Researcher: The target is a bacterial NUDIX domain-containing protein: MDCTFKTDEGKFNFRVGALIKDYENGGRGRILMVRNPAERPNVWYSVGGRVQYGETLEEAVLRELKEETGFTCEVERLCALHENFFTANDGTPYHEISGYFLVKMTDELRAIQTGHLTTGGPNGEYLEWIDLNDLEGKTIFPNFFTTVDFSKETGILHFIKHGNDTELRAK

The starting antibody Fv, numbered sequentially along each chain, is: VH: EVQLQESGPGLVKPSETLSLTCTVSGDLSGNIYWNWIRQPPGRALEWMGYILALGITKYSLSLRSRITISRDTSKNQYSLRLSSVTAADTAMYYCALLVVGRKYFYYWGQGTTVTVSS VL: DIVLTQSPSSLSASVGDRVTITCRASESIKYLGLVDLHWFQQKPGKAPKLLIYLVSNLESGVPSRFSGSGSGTDFTLTISSLQPEDFATYYCQQKHNGLFTFGQGTKLEIK

A model of the two together, with the target as the first chain:
């Protein structure tokens, strides 16, 4: 059972996401993202999903990684906490809290090819490598996957996003 | 349906190189380990190594200095080379694909016996 | 390097018996609820067949009398009511840090 609930005023979600970054030579590296080209062709989002009752955040992100990549992965650390306040297309207000984990890079993950179908059949979701030197025309969610180098951070960064406002790093 | 066939010489002289090819047919998609696995007569299975997409390889620690696995994606083939063989390398050699995803699938070749003898 | 030790090395049993085979890893291979441990059946002269993947998931077409369990270092394969076609050698296999290893095998013979 997902850690989510509804109120008369909106919906709450607790999620996890995975930062899968390959630091190979030749630039700022690349990140493995998810896209649904039939629904949102220019939006890429993290591997991840809702936390289920009774699992830790690390267990949740590892389960989502297994479901979406097929590999058993390991995390390096919890690297970000994200609070996202948005309104869905149907007008429902959402209050969403997400924990983001830096994932240990492996040869298996590096071997995933762009265009690998992960969920939802032919009109579903695909895994894609995004070159951090080639972001023009692409919307990356969460944005801080592209603006922060987490290899140079040692703590958990806290971000707050309200509606269409730019993401803010909390003090 | 996925089918695998090993091919190569069944007899190799000591100190020479064992060379096998696995030809893969059928519809195949997903994240795949392209394995070589061997079994000496009357003994346990031994994982030798795999190759991944883009040519990334991993080898067992005991064979690492003597083994090369390579892949020809244009022909749906992958190969094993094991150098400096001895009688201890006499075994049944299998190619095997592990396809990972929400469910796991293993596809095995029928195996080919390689004998190391003068 | 992870060593898998199976017990017993051989076993005699009768049709209808409940059989349990164990696989012990030399160090924990569990990572936060996920374990790459698999069970195979091999009949003489044949390639192995995957029975169970990721500790407890039955492969398609495998009878429900087969089950797997365990965590950390200790894993079991159970056959709830042995059938004539189940006399074979059974192997566990694990993956850790990108490397696979097999157990030494358990030979199950008719009594």
């Amino acid at each position: 059972m997902d850690c989510t609930f509804k109120t008369d005023e909106g919906k709450f979600n607790f999620r996890v996401g995975a930062l899968i970054k390959d630091y190979e030579n030749g630039g700022r590296g690349r990140i493995l993202m998810v896209r649904n080209p039939a629904e949102r062709p220019n939006v890429w989002y993290s591997v991840g999903g809702r936390v289920q009752y009774g699992e830790t955040l690390e267990e949740a992100v590892l389960r989502e990684l297994k479901e979406e990549t097929g590999f058993t992965c390991e995390v390096e650390r919890l690297c970000a906490l994200h609070e996202n306040f948005f309104t869905a297309n149907d007008g429902t207000p959402y209050h969403e809290i997400s924990g983001y984990f830096l994932v240990k890079m492996t040869d298996e993950l590096r071997a995933i090819q762009t265009g690998h179908l992960t969920t939802g059949g032919p009109n579903g979701e695909y895994l894609e490598w995004i070159d951090l030197n080639d972001l023009e025309g692409k919307t990356i969610f969460p944005n801080f996957f592209t603006t922060v180098d987490f290899s140079k951070e040692t703590g958990i960064l806290h971000f707050i996003k309200h509606g269409n406002d730019t993401e803010l790093r909390a003090k | 349906e996925v089918q695998l066939q090993e091919s190569g010489p069944g007899l190799v002289k000591p100190s020479e190189t064992l060379s096998l090819t696995c030809t893969v047919s059928g519809d195949l998609s997903g994240n795949i380990y392209w394995n070589w696995i061997r079994q000496p007569p009357g003994r346990a299975l031994e994982w030798m190594g795999y190759i991944l997409a883009l040519g990334i390889t991993k080898y067992s620690l005991s064979l690492r200095s003597r083994i090369t696995i390579s892949r020809d994606t244009s022909k749906n083939q992958y190969s094993l080379r094991l150098s400096s063989v001895t009688a201890a390398d006499t075994a049944m050699y299998y190619c095997a694909l592990l396809v990972v995803g929400r469910k796991y699938f293993y596809y095995w070749g029928q195996g080919t016996t390689v004998t190391v003898s003068s | 390097d992870i060593v898998l030790t199976q017990s017993p090395s051989s076993l005699s049993a009768s049709v209808g018996d409940r059989v349990t085979i164990t696989c012990r890893a030399s160090e924990s291979i569990k990572y936060l609820g996920l374990v790459d441990l698999h069970w195979f059946q091999q009949k003489p002269g044949k390639a192995p067949k995957l029975l169970i993947y990721l500790v407890s998931n039955l492969e398609s077409g495998v009878p429900s009398r087969f089950s797997g369990s365990g965590s950390g270092t200790d894993f079991t394969l159970t056959i709830s009511s042995l059938q004539p076609e189940d006399f074979a050698t059974y192997y566990c296999q694990q993956k850790h840090n990108g490397l696979f290893t097999f157990g030494q095998g358990t030979k199950l013979e008719i009594k």

Modeller: All structures and binding effects here are computed predictions, not experimental measurements.

Researcher: What do heavy Gly101Glu and light Leu32Arg do?

Modeller: They are predicted to weaken binding greatly, leaving no reliable pose. Heavy Gly101 in CDR-H3 hydrogen-bonds to target Lys66 through its backbone, and a side chain there may disturb the loop. Light Leu32 in CDR-L1 lies against target Glu58 and Leu62, where arginine might suit the acid but not the leucine.

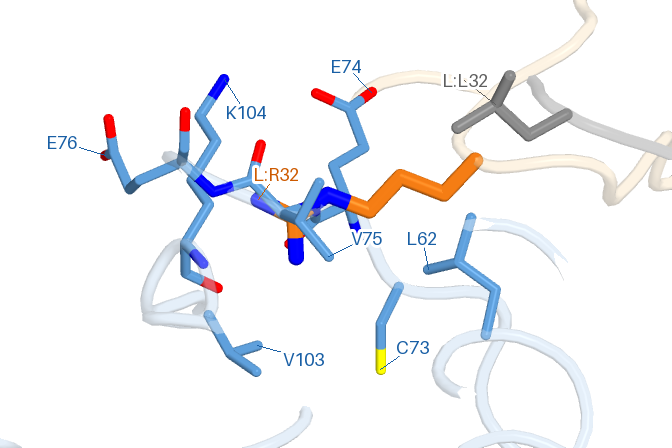
Light Leu32Arg overlaid on the parent's pose near target Leu62 and Glu74, with the old side chain gray, the new orange and target residues blue. Here and below, any dashes link polar atoms that lie close in one sampled model; some don't hold up in repeat predictions, and the text doesn't count them.

Researcher: And heavy Ala53Leu with light Tyr31Leu?

Modeller: This mutant is expected to be a much weaker binder, with no dependable pose. Heavy Ala53 in CDR-H2 meets target Ala111 and Gln113, perhaps with little room for leucine. Light Tyr31 covers target Leu62, Cys73 and Glu74 and hydrogen-bonds to the Val75 backbone, which leucine's side chain cannot do.

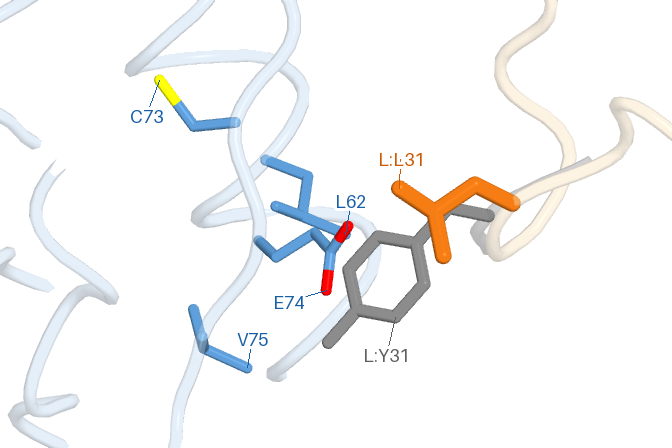
Light Tyr31Leu beside target Leu62, Cys73, Glu74 and Val75.

Researcher: What about heavy Leu54Trp with light Leu34Phe and Asp36Glu?

Modeller: Predicted binding is essentially unchanged, so the starting design remains the parent. Heavy Leu54 only grazes the target, whereas tryptophan contacts target Ala111 and hydrogen-bonds to the Arg110 backbone. Light Phe34 keeps target Leu62 and Thr72 and adds Lys66. Light Glu36 retains the hydrogen bond to target Thr72 and forms a salt bridge with Lys66. Losses may offset these gains: heavy Ile56 leaves target Arg110 and Ala111, and heavy Lys58 loses its salt bridge to target Asp107.

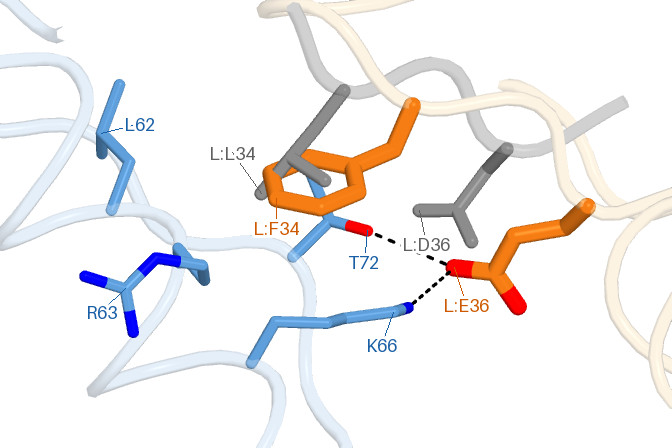
Light Leu34Phe and Asp36Glu with target Leu62, Lys66 and Thr72.

Researcher: How does heavy Asn31Asp fare with light Leu34Ile and Asn97Asp?

Modeller: The combination is predicted to destabilize the complex severely, and its pose is uncertain. Heavy Asn31 in CDR-H1 touches target Phe71 and hydrogen-bonds to the Thr69 backbone, and aspartate would lack its donor group. Isoleucine's branching may fit target Leu62 and Thr72 less well, while light Asp97 would bring a like charge near target Glu74.

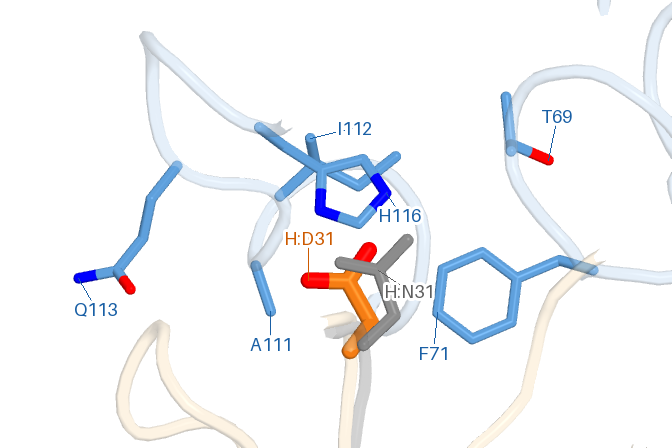
Heavy Asn31Asp overlaid on the parent's pose near target Thr69 and Phe71.

Researcher: Take heavy Asn31Phe and Ala53Tyr with light Asp36Glu.

Modeller: These are expected to hurt badly, with no credible pose emerging. Phenylalanine cannot replace asparagine's hydrogen bond to target Thr69, and tyrosine may crowd target Ala111 and Gln113. Light Glu36 is tolerated in the third mutant, so the heavy edits are the likelier cause.

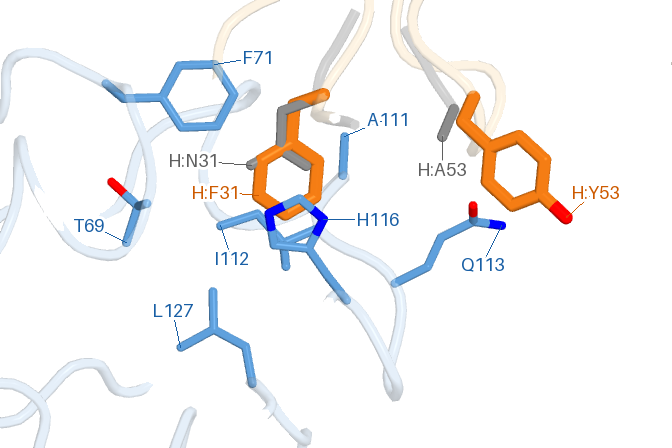
Heavy Asn31Phe and Ala53Tyr overlaid on the parent's pose near target Thr69, Phe71, Ala111 and Gln113.

Researcher: What happens with heavy Tyr33Lys and light Leu32Asn?

Modeller: They are predicted to impair binding sharply, and no trustworthy pose remains. Heavy Tyr33 rests against target Phe71 and hydrogen-bonds to Glu108. Lysine could pair with that acid but gives up the ring. Light Asn32 would offer target Leu62 a polar group in place of a hydrophobic one.

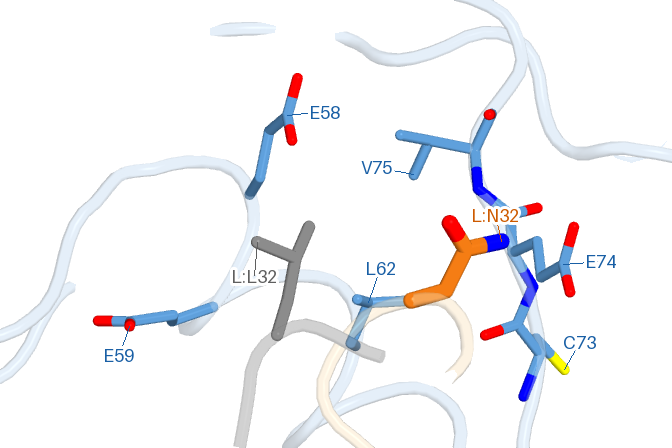
Light Leu32Asn overlaid on the parent's pose near target Glu58 and Leu62.

Researcher: And heavy Leu52Val with light Tyr31Arg?

Modeller: A far weaker binder is expected, without a settled pose. Valine may be too short to reach target Glu108 and Ala111 as heavy Leu52 does. Arginine could attract target Glu74, but may not replace the tyrosine ring over target Leu62 and Cys73.

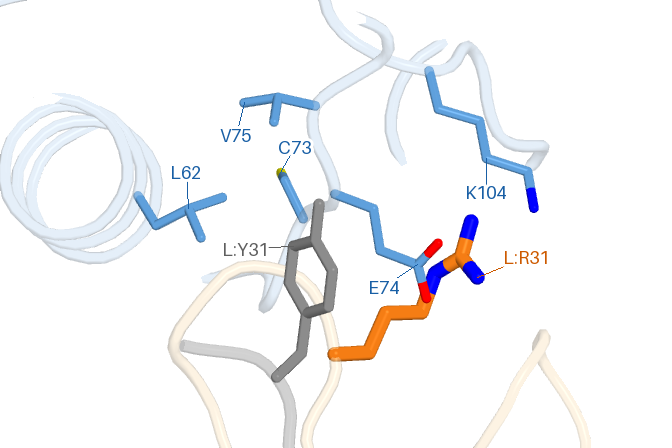
Light Tyr31Arg overlaid on the parent's pose near target Leu62, Cys73 and Glu74.

Researcher: What do heavy Ser29Asn and light Gly98Ser give?

Modeller: They are predicted to improve binding, and this mutant becomes the parent. Heavy Ser29 has no lasting contact, while the longer asparagine brushes the target strand from Gly115 to Leu117. Light Ser98, like the glycine, only skims target Glu108. Elsewhere, heavy Asn31 gains target His116, and heavy Arg102 forms a salt bridge with target Glu67. These gains may outweigh the losses, which include light Tyr31's bond to target Val75 and light Leu32's contact with target Glu58.

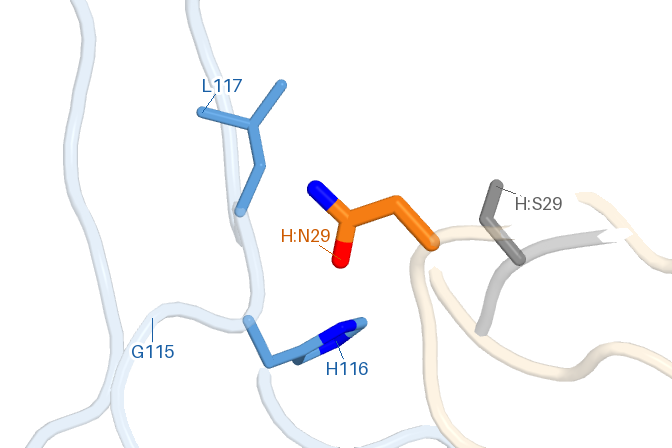
Heavy Ser29Asn beside target Gly115, His116 and Leu117.

Researcher: How about heavy Ala53Pro with light Leu32Met?

Modeller: The pair is predicted to strengthen binding greatly, and both edits carry forward. Proline keeps alanine's contacts with target Ala111 and Gln113, and its compact ring may stiffen the loop. Flexible methionine stays on target Leu62 and regains Glu58. The heavy Gly30 backbone also gains a hydrogen bond to target His116. Neither edit can be credited alone.

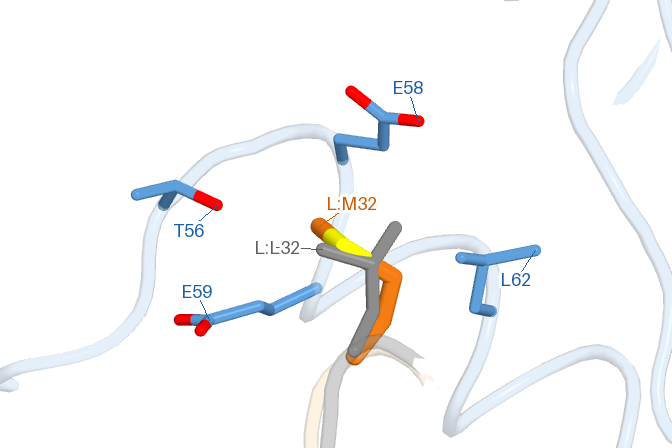
Light Leu32Met with target Glu58 and Leu62.

Researcher: What follows from heavy Arg102Leu and Tyr104Ser with light Met32Asn?

Modeller: They are expected to hurt greatly, leaving the pose unresolved. Leucine cannot make heavy Arg102's salt bridges to target Glu67 and Glu68. Serine is probably too short for heavy Tyr104's hydrogen bond to target Lys66, and asparagine sacrifices methionine's hydrophobic surface.

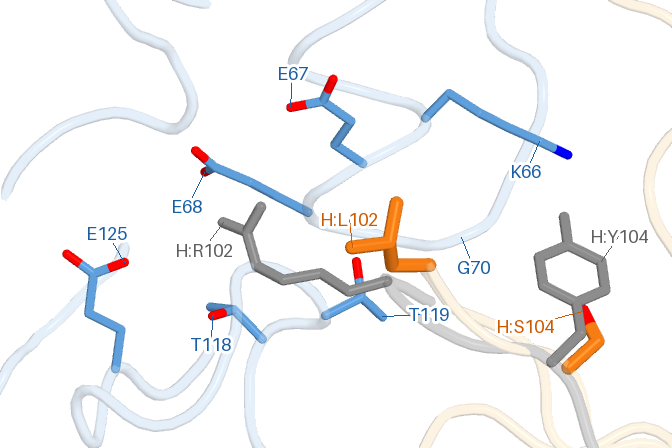
Heavy Arg102Leu and Tyr104Ser near target Lys66, Glu67 and Glu68.

Researcher: And light Met32Asn with light Asp36Thr?

Modeller: Binding is predicted to weaken drastically, with no convincing pose. In this parent, light Asp36 forms a salt bridge with target Lys66 and a hydrogen bond with Thr72, and threonine removes the charge. Asparagine again seems ill suited to target Leu62, although it never appears as a lone edit.

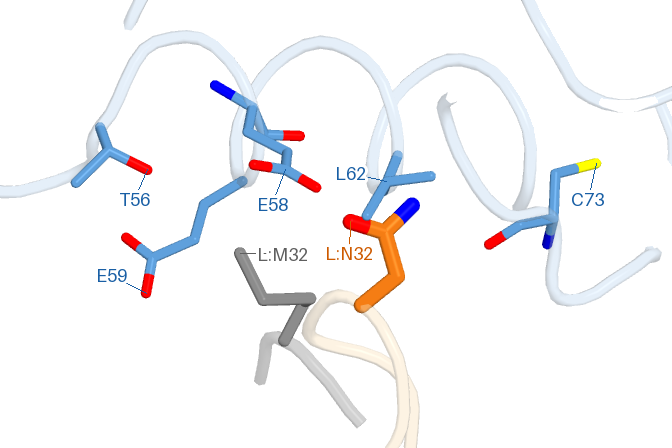
Light Met32Asn overlaid on the parent's pose near target Glu58 and Leu62.

Researcher: What about heavy Val100Ser and light Asp36Phe?

Modeller: These are predicted to destabilize the complex greatly, and no firm pose results. Serine would reduce heavy Val100's nonpolar contact with target Gly70. Phenylalanine can make neither of aspartate's polar bonds to target Lys66 and Thr72.

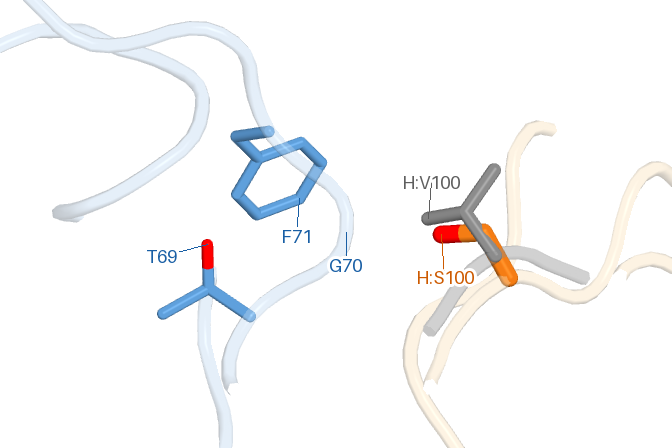
Heavy Val100Ser overlaid on the parent's pose near target Gly70 and Phe71.

Researcher: Consider heavy Leu52His and Ile56Phe with light Ser98Lys.

Modeller: This is expected to be a much weaker binder, whose placement is unclear. Heavy Leu52 lies against target Glu108 and Ala111, and heavy Ile56 against target Asp107, so rigid rings may fit poorly. Lysine could complement target Glu108, but any such benefit is hidden.

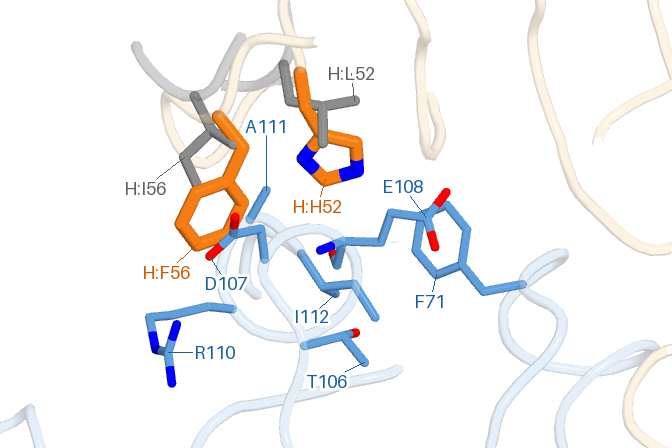
Heavy Leu52His and Ile56Phe overlaid on the parent's pose near target Asp107, Glu108 and Ala111.

Researcher: What do heavy Gly55Asp, Val99Leu and Phe105Tyr do?

Modeller: They are predicted to stabilize the complex, making this the new parent. None of these positions, in CDR-H2 and CDR-H3, steadily touches the target before or after, so their contacts do not explain the gain. They might support the loops' shapes.

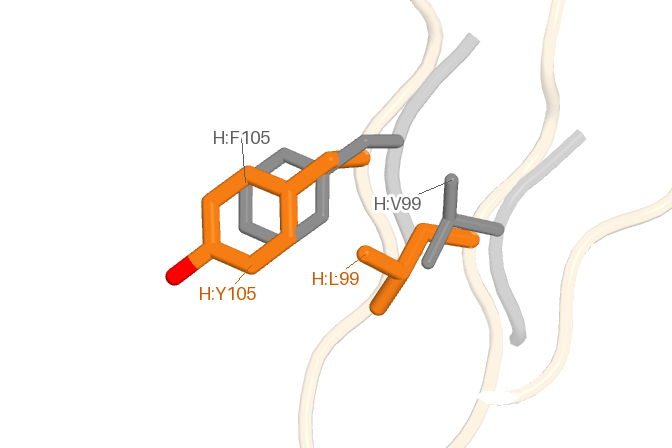
Heavy Val99Leu and Phe105Tyr, with no target residue close enough to draw.

Researcher: Which design is best overall?

Modeller: That last mutant, which is predicted to bind far more strongly than the start, with a confidently modelled interface. It carries heavy Ser29Asn, Ala53Pro, Gly55Asp, Val99Leu and Phe105Tyr, plus light Leu32Met and Gly98Ser.

Its sequence is: VH: EVQLQESGPGLVKPSETLSLTCTVSGDLNGNIYWNWIRQPPGRALEWMGYILPLDITKYSLSLRSRITISRDTSKNQYSLRLSSVTAADTAMYYCALLLVGRKYYYYWGQGTTVTVSS VL: DIVLTQSPSSLSASVGDRVTITCRASESIKYMGLVDLHWFQQKPGKAPKLLIYLVSNLESGVPSRFSGSGSGTDFTLTISSLQPEDFATYYCQQKHNSLFTFGQGTKLEIK

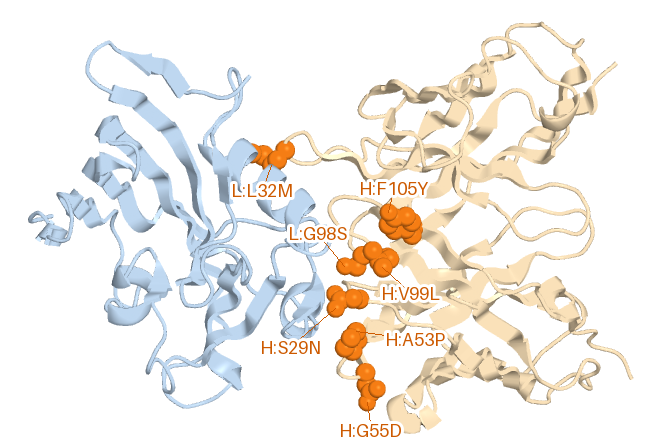
The final complex, with the target pale blue, the binder pale orange and side chains that differ from the start as orange spheres.

Researcher: What does this target want from a binder?

Modeller: The predictions favor complementary charges: heavy Arg102 against target Glu67, Glu68 and Glu125, light Lys95 against target Glu108, and an acid at light 36 for target Lys66 and Thr72. They favor hydrophobic side chains at light 32 and 34 over target Leu62, and tyrosines at light 31 by target Glu74 and heavy 33 by target Phe71 and Glu108.

Heavy Asn29, Gly30 and Asn31 supply hydrogen bonds to target Gly115 through Leu117, with Asn31 also holding the target Thr69 backbone. Aliphatic residues suit heavy 52, 56 and 100, and a compact one suits heavy 53 by target Ala111.

The predictions disfavor bulk at heavy 53, polar groups at light 32, loss of those tyrosines or asparagine at heavy 31, and removal of the paired charges. Since every mutant combines edits, each single-position preference remains an inference.